# Substitutions in a minibinder against a sigma factor domain protein

The target was an RNA polymerase sigma factor 70 region 4 type 2 domain-containing protein from the Patescibacteria group.

Target sequence: MQNTLRDKLLLYRVKSRKDPEAFGKIYDVYASRIYRFLYFKVPSVEEAQDLTSDTFLRLWQYLQEGKPVKNLGALTYQIARNLAIDYYRSRAERTQPPAEESLENLADSRGLRAIESHLEVGAILQALQLLKDEYREAIILRYVDELSPAEIATVLGKSRGNVRVIVHRAVEALRMVLKEKG

Starting binder sequence: MAEIFEDYLEVMEEESKEKGVFKAQRILLVALLKLQIKGEITPDEMPKRQKILRRAFRKFIKYLKENGDEDDEDIEEIIEELIEEELEEDEEEE

Computed backbone of the complex, before any changes:
């Protein structure tokens, strides 16, 4: 819910001492989680990688502005989520659809070949794709990234009560999809 | 529920660590921030410099696909060479 001691120490070094190496340690803590969160939101590995980098550059800029940071992890996810929204707005304004990729190309570009060799993991990925974005997002945040309801509320801009309802509905939706497939 | 995702997380993390993708991105990010702190680029120049570094990152990813994994120390050296190459190309185009 609050910053860990590690996060507090790193935030001090970054905000007060403008220390790029301390910021590199923040990247080490959060980057893989941010990448996989974005992986479920954008169409390719390349775009998820780019948005991960953009997330941390924006986080650096935010920290240099001296704004208070109540929870570093939740802030980082919030920035990542906002950049994913902006990514789709930018594509809609261009009036060109995203480059269509064959299912074969999409699997290769996302690194899904190794994941597909695990039958149970593949089924879950397919089931998550069938959920609406709100439910998929809630499951990733709660169960994959293990954020608390309070942290999820911050990321989504919702109340904790609303988060509990959304997570419950998302789990029920996932259970139904997995039952139909199995 | 968390048990269902454990295998997925391990595969994702192993693939990324094995290919050095996060290491390369960290090096590029920290290099960019150091330039800003030293006063060698202004905030207005950050987007242009990030484009240059993103090209270096893409060349590194292509290198990994063609040549396989590298040690952490080799990754740092390769990335630094790619950064210098991209910076030189950009200066010559001016």
């Amino acid at each position: 819910m609050q910053n860990t001691l590690r996060d507090k120490l790193l935030l001090y070094r970054v905000k007060s001492r403008k220390d790029p190496e301390a910021f590199g340690k923040i990247y080490d803590v959060y980057a893989s989680r941010i990448y996989r969160f974005l992986y479920f939101k954008v169409p390719s590995v390349e775009e998820a990688q780019d948005l991960t980098s953009d997330t941390f550059l924006r986080l650096w800029q935010y920290l240099q502005e001296g704004k208070p940071v109540k929870n570093l992890g939740a802030l980082t996810y919030q920035i990542a989520r906002n950049l994913a929204i902006d990514y789709y707005r930018s594509r809609a304004e261009r009036t060109q659809p995203p480059a269509e990729e064959s299912l074969e190309n999409l699997a290769d570009s996302r690194g899904l070949r190794a994941i597909e060799s695990h039958l149970e993991v593949g089924a879950i990925l397919q089931a998550l794709q069938l959920l609406k974005d709100e439910y998929r997002e809630a499951i990733i945040l709660r169960y994959v990234d293990e954020l608390s309801p309070a942290e999820i509320a911050t990321v989504l801009g919702k109340s904790r009560g609303n988060v509990r309802v959304i997570v419950h509905r998302a789990v029920e939706a996932l259970r139904m999809v997995l039952k139909e497939k199995g | 529920m968390a048990e269902i995702f454990e295998d997925y997380l391990e595969v994702m993390e192993e693939e990324s660590k094995e290919k050095g993708v996060f290491k390369a991105q960290r090096i590029l990010l920290v290099a960019l921030l150091k330039l800003q702190i030293k006063g060698e680029i202004t905030p207005d120049e950050m987007p242009k410099r990030q484009k240059i570094l993103r090209r270096a990152f893409r060349k590194f990813i292509k290198y990994l696909k063609e040549n396989g994994d590298e040690d952490d120390e080799d990754i740092e050296e390769i990335i630094e060479e790619l950064i210098e190459e991209e910076l030189e190309e950009d200066e010559e185009e001016e």

All structures and binding effects here are computed predictions, which only experiments could confirm.

## 1. Binder positions 1, 5, 36 and 46

M1S, F5D, Q36V and M46Q were predicted to be neutral together, leaving the starting design as the baseline. The binder's N-terminal loop lost hydrophobic contacts around target Y143, position 36 lost its hydrogen bond to target W60, and position 46 left target L57. These interactions appeared dispensable.

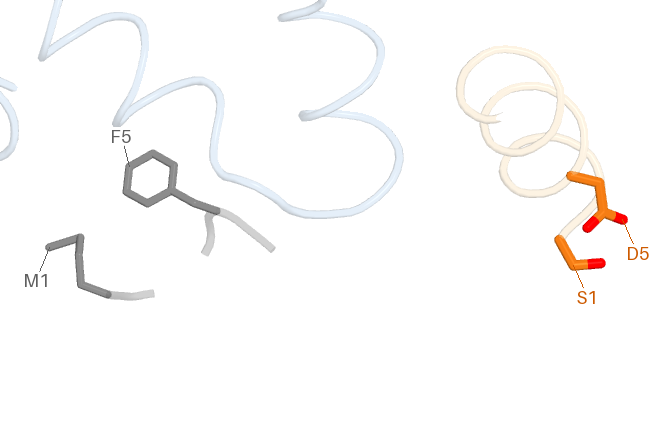
F5D and M1S, with the old binder laid onto the new pose, old side chains gray and new ones orange; no target residue (blue in other close-ups) is near enough to draw. Each close-up shows one of several predicted models, with close polar atoms joined by dashes; the text counts only contacts that most of the models share.

## 2. Binder positions 8 and 30

Y8K with V30P produced a large predicted loss, and the complex could not be modelled reliably. Binder Y8 had rested against target F40, I115, V121 and L125, and binder V30 against target P20. A charge on that hydrophobic patch or a proline within helix 2 could have been responsible.

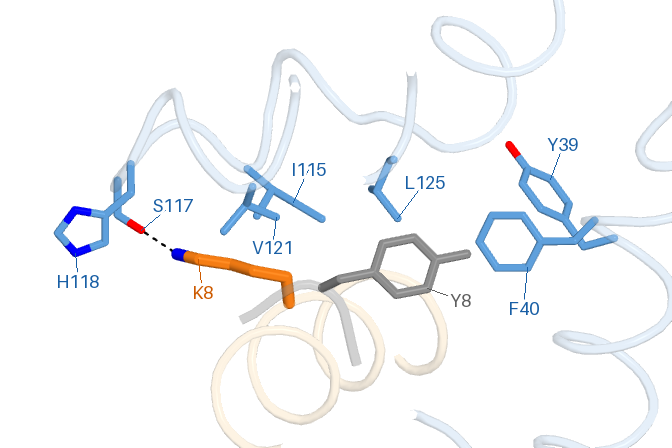
Y8K with target F40, I115, V121 and L125.

## 3. Binder positions 5, 33, 37 and 44

The calculation was indifferent to F5L, L33P, I37V and D44E. Binder L5 covered less surface than phenylalanine, while E44 stayed off the interface. Binder P33 and V37 retained their predecessors' partners, including target W60, perhaps explaining why even a helix proline was tolerated.

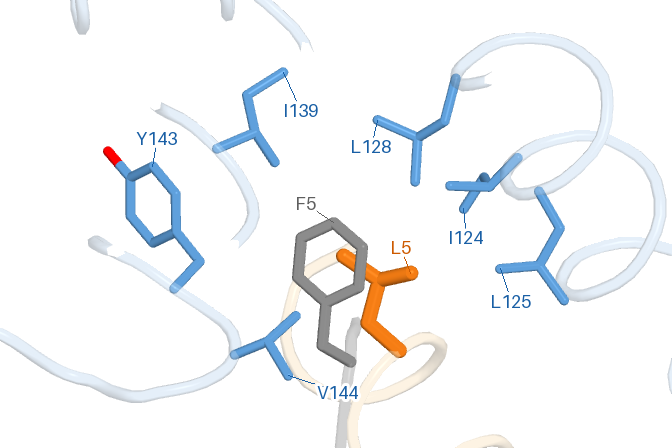
F5L with target I124, L128, Y143 and V144.

## 4. Binder positions 26 and 54

R26H and R54K had no appreciable predicted effect. Binder H26 replaced salt bridges to target E21 and D28 with a hydrogen bond to the latter. Binder K54 kept the bridge to target D54 but not to target D50. Reduced pairing with these acids seemed sufficient.

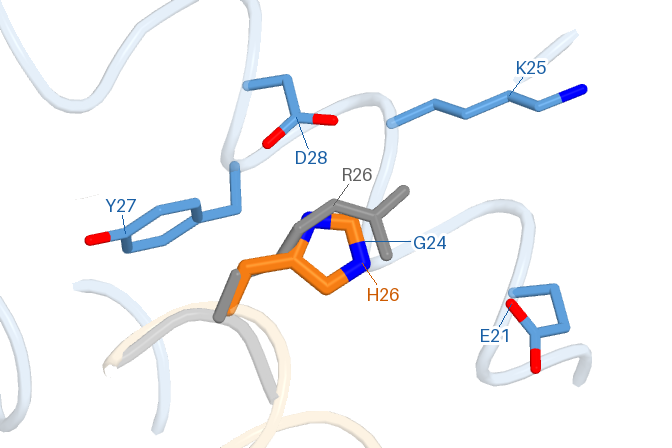
R26H with target E21, G24, Y27 and D28.

## 5. Binder positions 8, 9, 12 and 33

Y8E, L9E, M12E and L33K were strongly disfavored by the calculation, which found no dependable binding geometry. Each put a charge in place of a hydrophobic contact, including binder L33's with target P20, F23 and W60. The cost of burying charges was a plausible cause.

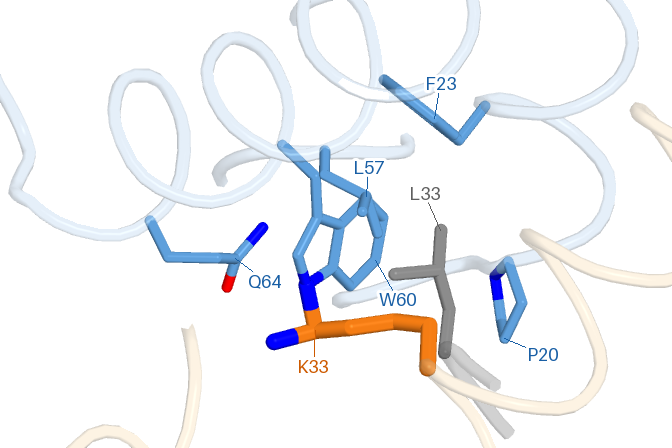
L33K with target P20, F23, L57 and W60.

## 6. Binder positions 54 and 58

The predicted effect of R54Y with R58K was strongly negative. In helix 3, binder Y54 hydrogen-bonded to target D50 but could not form salt bridges. Binder K58 paired with target E46, abandoning target Q49 and D50. Neither position now offered a positive charge to target D50 or D54, which probably mattered.

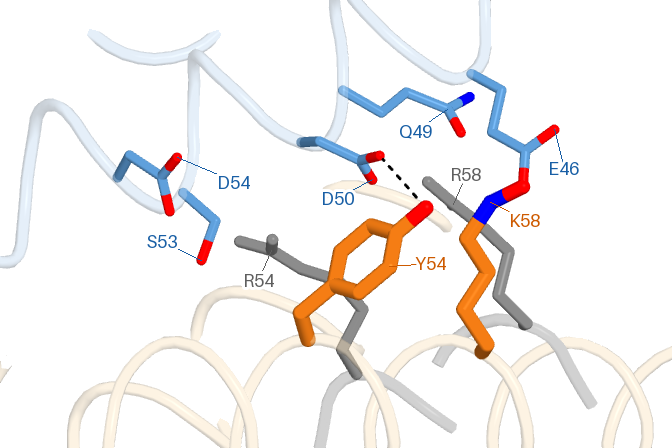
R54Y and R58K with target E46, Q49, D50 and D54.

## 7. Binder positions 1, 25, 26 and 36

A large predicted loss followed M1Y, Q25W, R26Y and Q36Y, with no trustworthy model of the complex. Binder Q25 had hydrogen-bonded to target Y27 and the backbone of target Q49, while binder R26 had paired with nearby acids. Bulky aromatics may have crowded this polar network.

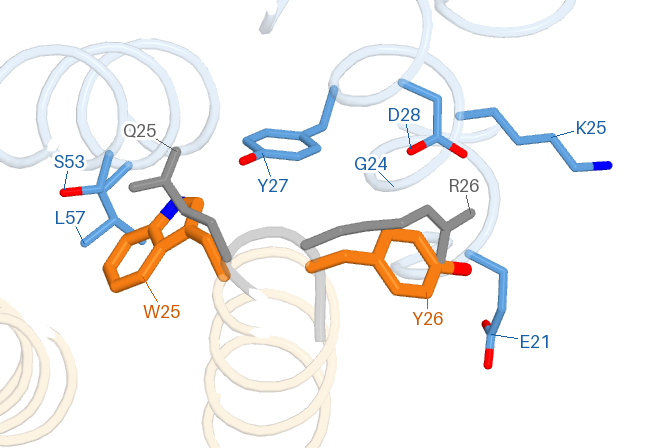
R26Y and Q25W with target E21, Y27, D28 and S53.

## 8. Binder positions 9, 25, 30 and 33

L9F, Q25N, V30A and L33F were disfavored by the calculation. Binder F9 kept the same partners, and F33 traded target P20 for L57. The shorter binder N25 hydrogen-bonded to target S53 instead of the Q49 backbone, and binder A30 no longer reached target P20. Thinner coverage of that proline may have contributed.

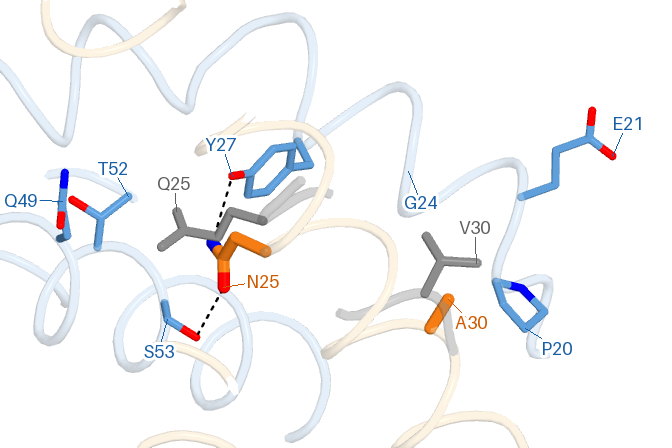
Q25N and V30A with target P20, Y27, Q49 and S53.

## 9. Binder positions 15, 21, 33 and 50

For E15I, V21L, L33M and Q50E, the predicted effect was negative. Binder I15 and L21 both gained contact with target Y35, and binder M33 preserved leucine's partners. Binder E50, however, replaced a hydrogen bond to target D54 with a close approach of like charges, and repulsion may have outweighed the added packing.

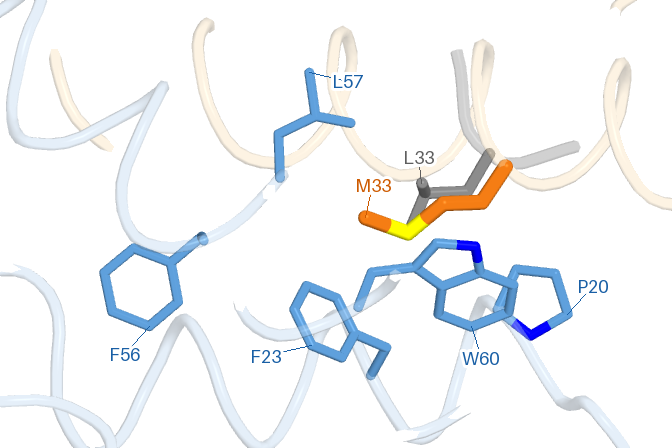
L33M with target P20, F23 and W60.

## 10. Binder positions 22 and 29

F22E and L29E brought a large predicted loss and left the binding mode uncertain. Both helix 2 residues had lain against target Y27, with binder F22 also covering target A31, S32 and Y35, and binder L29 meeting target F23. Carboxylates probably suited this largely nonpolar surface poorly.

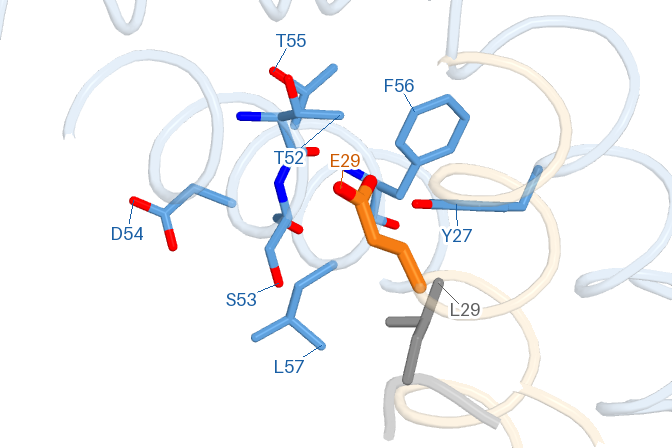
L29E, laid onto the earlier design's pose, with target Y27, S53 and L57.

## 11. Binder positions 5, 11, 26 and 34

The calculation strongly disfavored F5I, V11S, R26V and K34A, yielding no reliable complex. Binder V11 had touched target H118, and binder R26 and K34 had supplied the salt bridges to target E21 and D28. Since position 5 had tolerated other changes, removing both basic residues was the likelier cause.

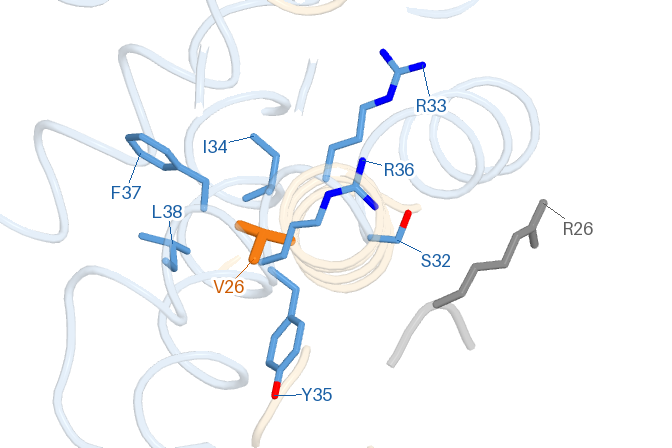
R26V, laid onto the earlier design's pose, with target residues S32 through L38.

## 12. Binder positions 12, 21, 33 and 37

M12E, V21I, L33P and I37E had a strongly negative predicted effect. Binder E12 lost target Y35 and R36, binder E37 lost target W60, and binder P33 lost target F23, although binder I21 settled against target Q49. L33P had been tolerated in step 3, so suspicion fell on the glutamates or the combination.

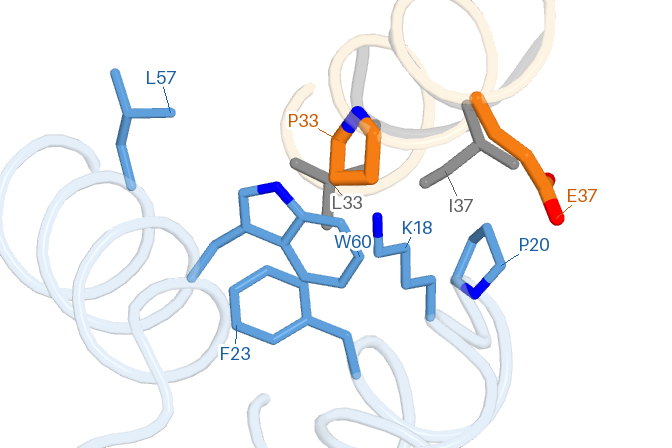
L33P and I37E with target K18, P20, F23 and W60.

## 13. Binder positions 3, 33, 50 and 54

E3L, L33F, Q50H and R54K gave a predicted gain and became the baseline. Binder F33 added target L57 to its contacts with target P20, F23 and W60. Binder H50 hydrogen-bonded to target S53 rather than D54, binder K54 bridged to target D54, and binder L3 made no lasting contact. Fuller packing may have helped, though L33F had also appeared in step 8's loss.

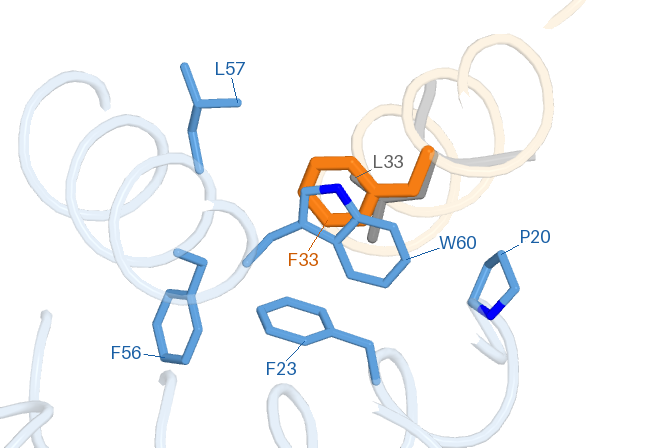
L33F with target P20, F23, L57 and W60.

## 14. Binder positions 5, 12, 22 and 57

F5W, M12I, F22L and F57N left the prediction essentially unchanged, and were not retained. Binder L22 kept the backbone hydrogen bond to target Y27 and still covered target A31, S32 and Y35. The other substituted positions shed contacts, possibly offset by a new salt bridge from binder E18 to target R36.

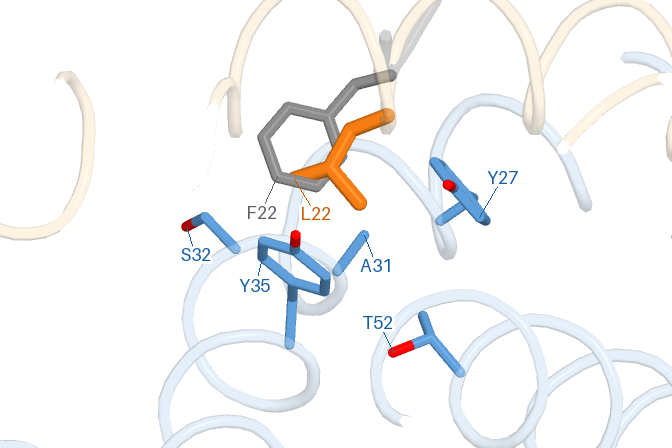
F22L with target Y27, A31, S32 and Y35.

## 15. Binder positions 33 and 54

The reversions F33L and K54R produced a predicted loss. Binder L33 no longer reached target L57, while binder R54 regained its bridge to target D50. Because R54K had been part of a neutral pair in step 4, phenylalanine seemed the more valuable residue, although neither was tested alone.

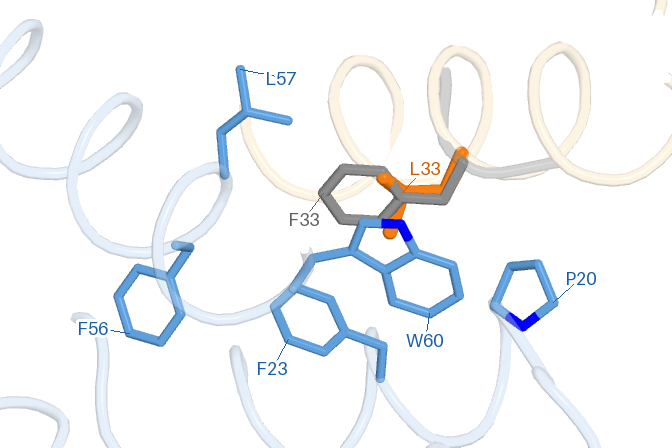
F33L with target P20, F23, L57 and W60.

## 16. Binder positions 5 and 8

The predicted effect of F5D with Y8P was positive, and both entered the baseline. Binder D5 gave up the hydrophobic patch around target Y143, and binder P8 touched only target L125, losing target R36, F40 and V121. These reduced contacts did not explain the gain, though proline can suit the start of a helix.

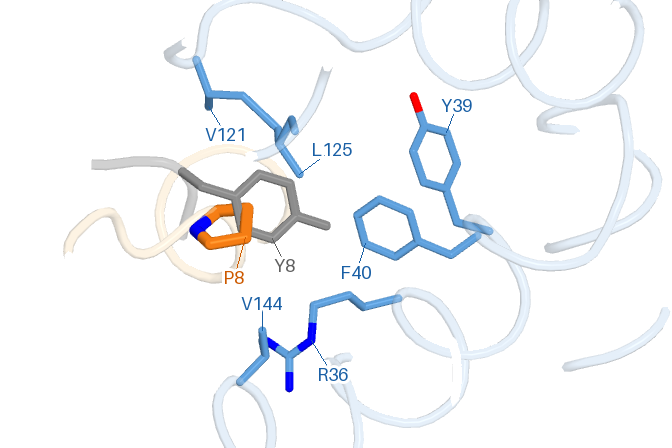
Y8P with target R36, F40, V121 and L125.

## 17. Binder positions 15, 16, 22 and 61

E15Q, S16L, F22W and I61M were disfavored by the calculation. Binder L16 gained contact with target Y35, while binder Q15 and M61 contributed little. Binder W22 lost contact with target A31 and Y27, including the backbone hydrogen bond that phenylalanine and leucine had maintained, suggesting that tryptophan was too large.

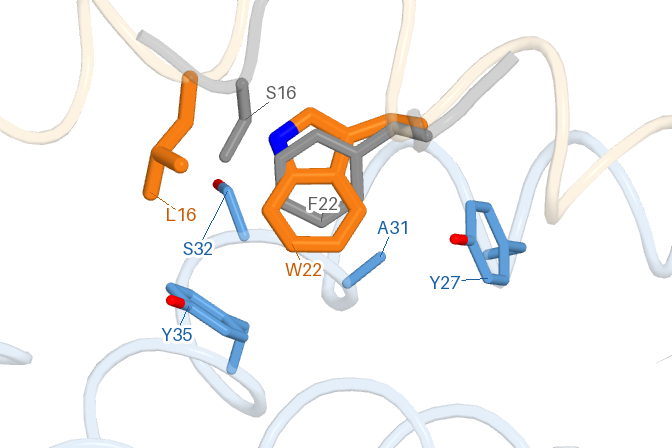
F22W and S16L with target Y27, A31, S32 and Y35.

## What the predictions favored

The best design came from step 16 and carried E3L, F5D, Y8P, L33F, Q50H and R54K. Its interface was predicted with confidence.

Final binder sequence: MALIDEDPLEVMEEESKEKGVFKAQRILLVALFKLQIKGEITPDEMPKRHKILKRAFRKFIKYLKENGDEDDEDIEEIIEELIEEELEEDEEEE

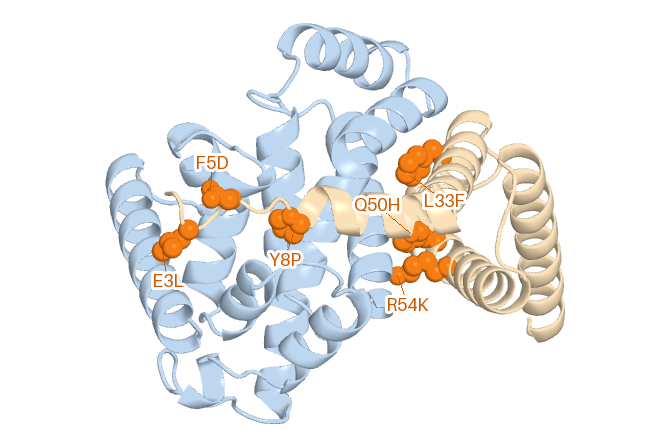
The final complex, with the target pale blue, the binder pale orange and side chains that differ from the start as orange spheres.

Substitutions were always tested in groups, so individual preferences remained inferences. Binder helices 2 and 3 carried most of the modelled interface, while the N-terminal loop's contacts appeared expendable. The predictions favored phenylalanine or leucine at binder position 22 beside target Y27 and Y35, and phenylalanine at binder position 33 among target P20, F23, L57 and W60. Nonpolar residues at binder positions 12, 29, 30 and 37 completed this surface, and position 8 accommodated proline.

Among polar contacts, the predictions favored binder Q25 hydrogen-bonding to target Y27, binder H50 to target S53, and basic residues facing the target's acids: binder R26 with target D28, K34 with E21, K54 with D54, and R58 with D50. They argued against charges at the main hydrophobic contacts, an acid at binder position 50, tryptophan at 22, bulky aromatics at 25 and 26, and stripping away the salt bridges around either acidic patch.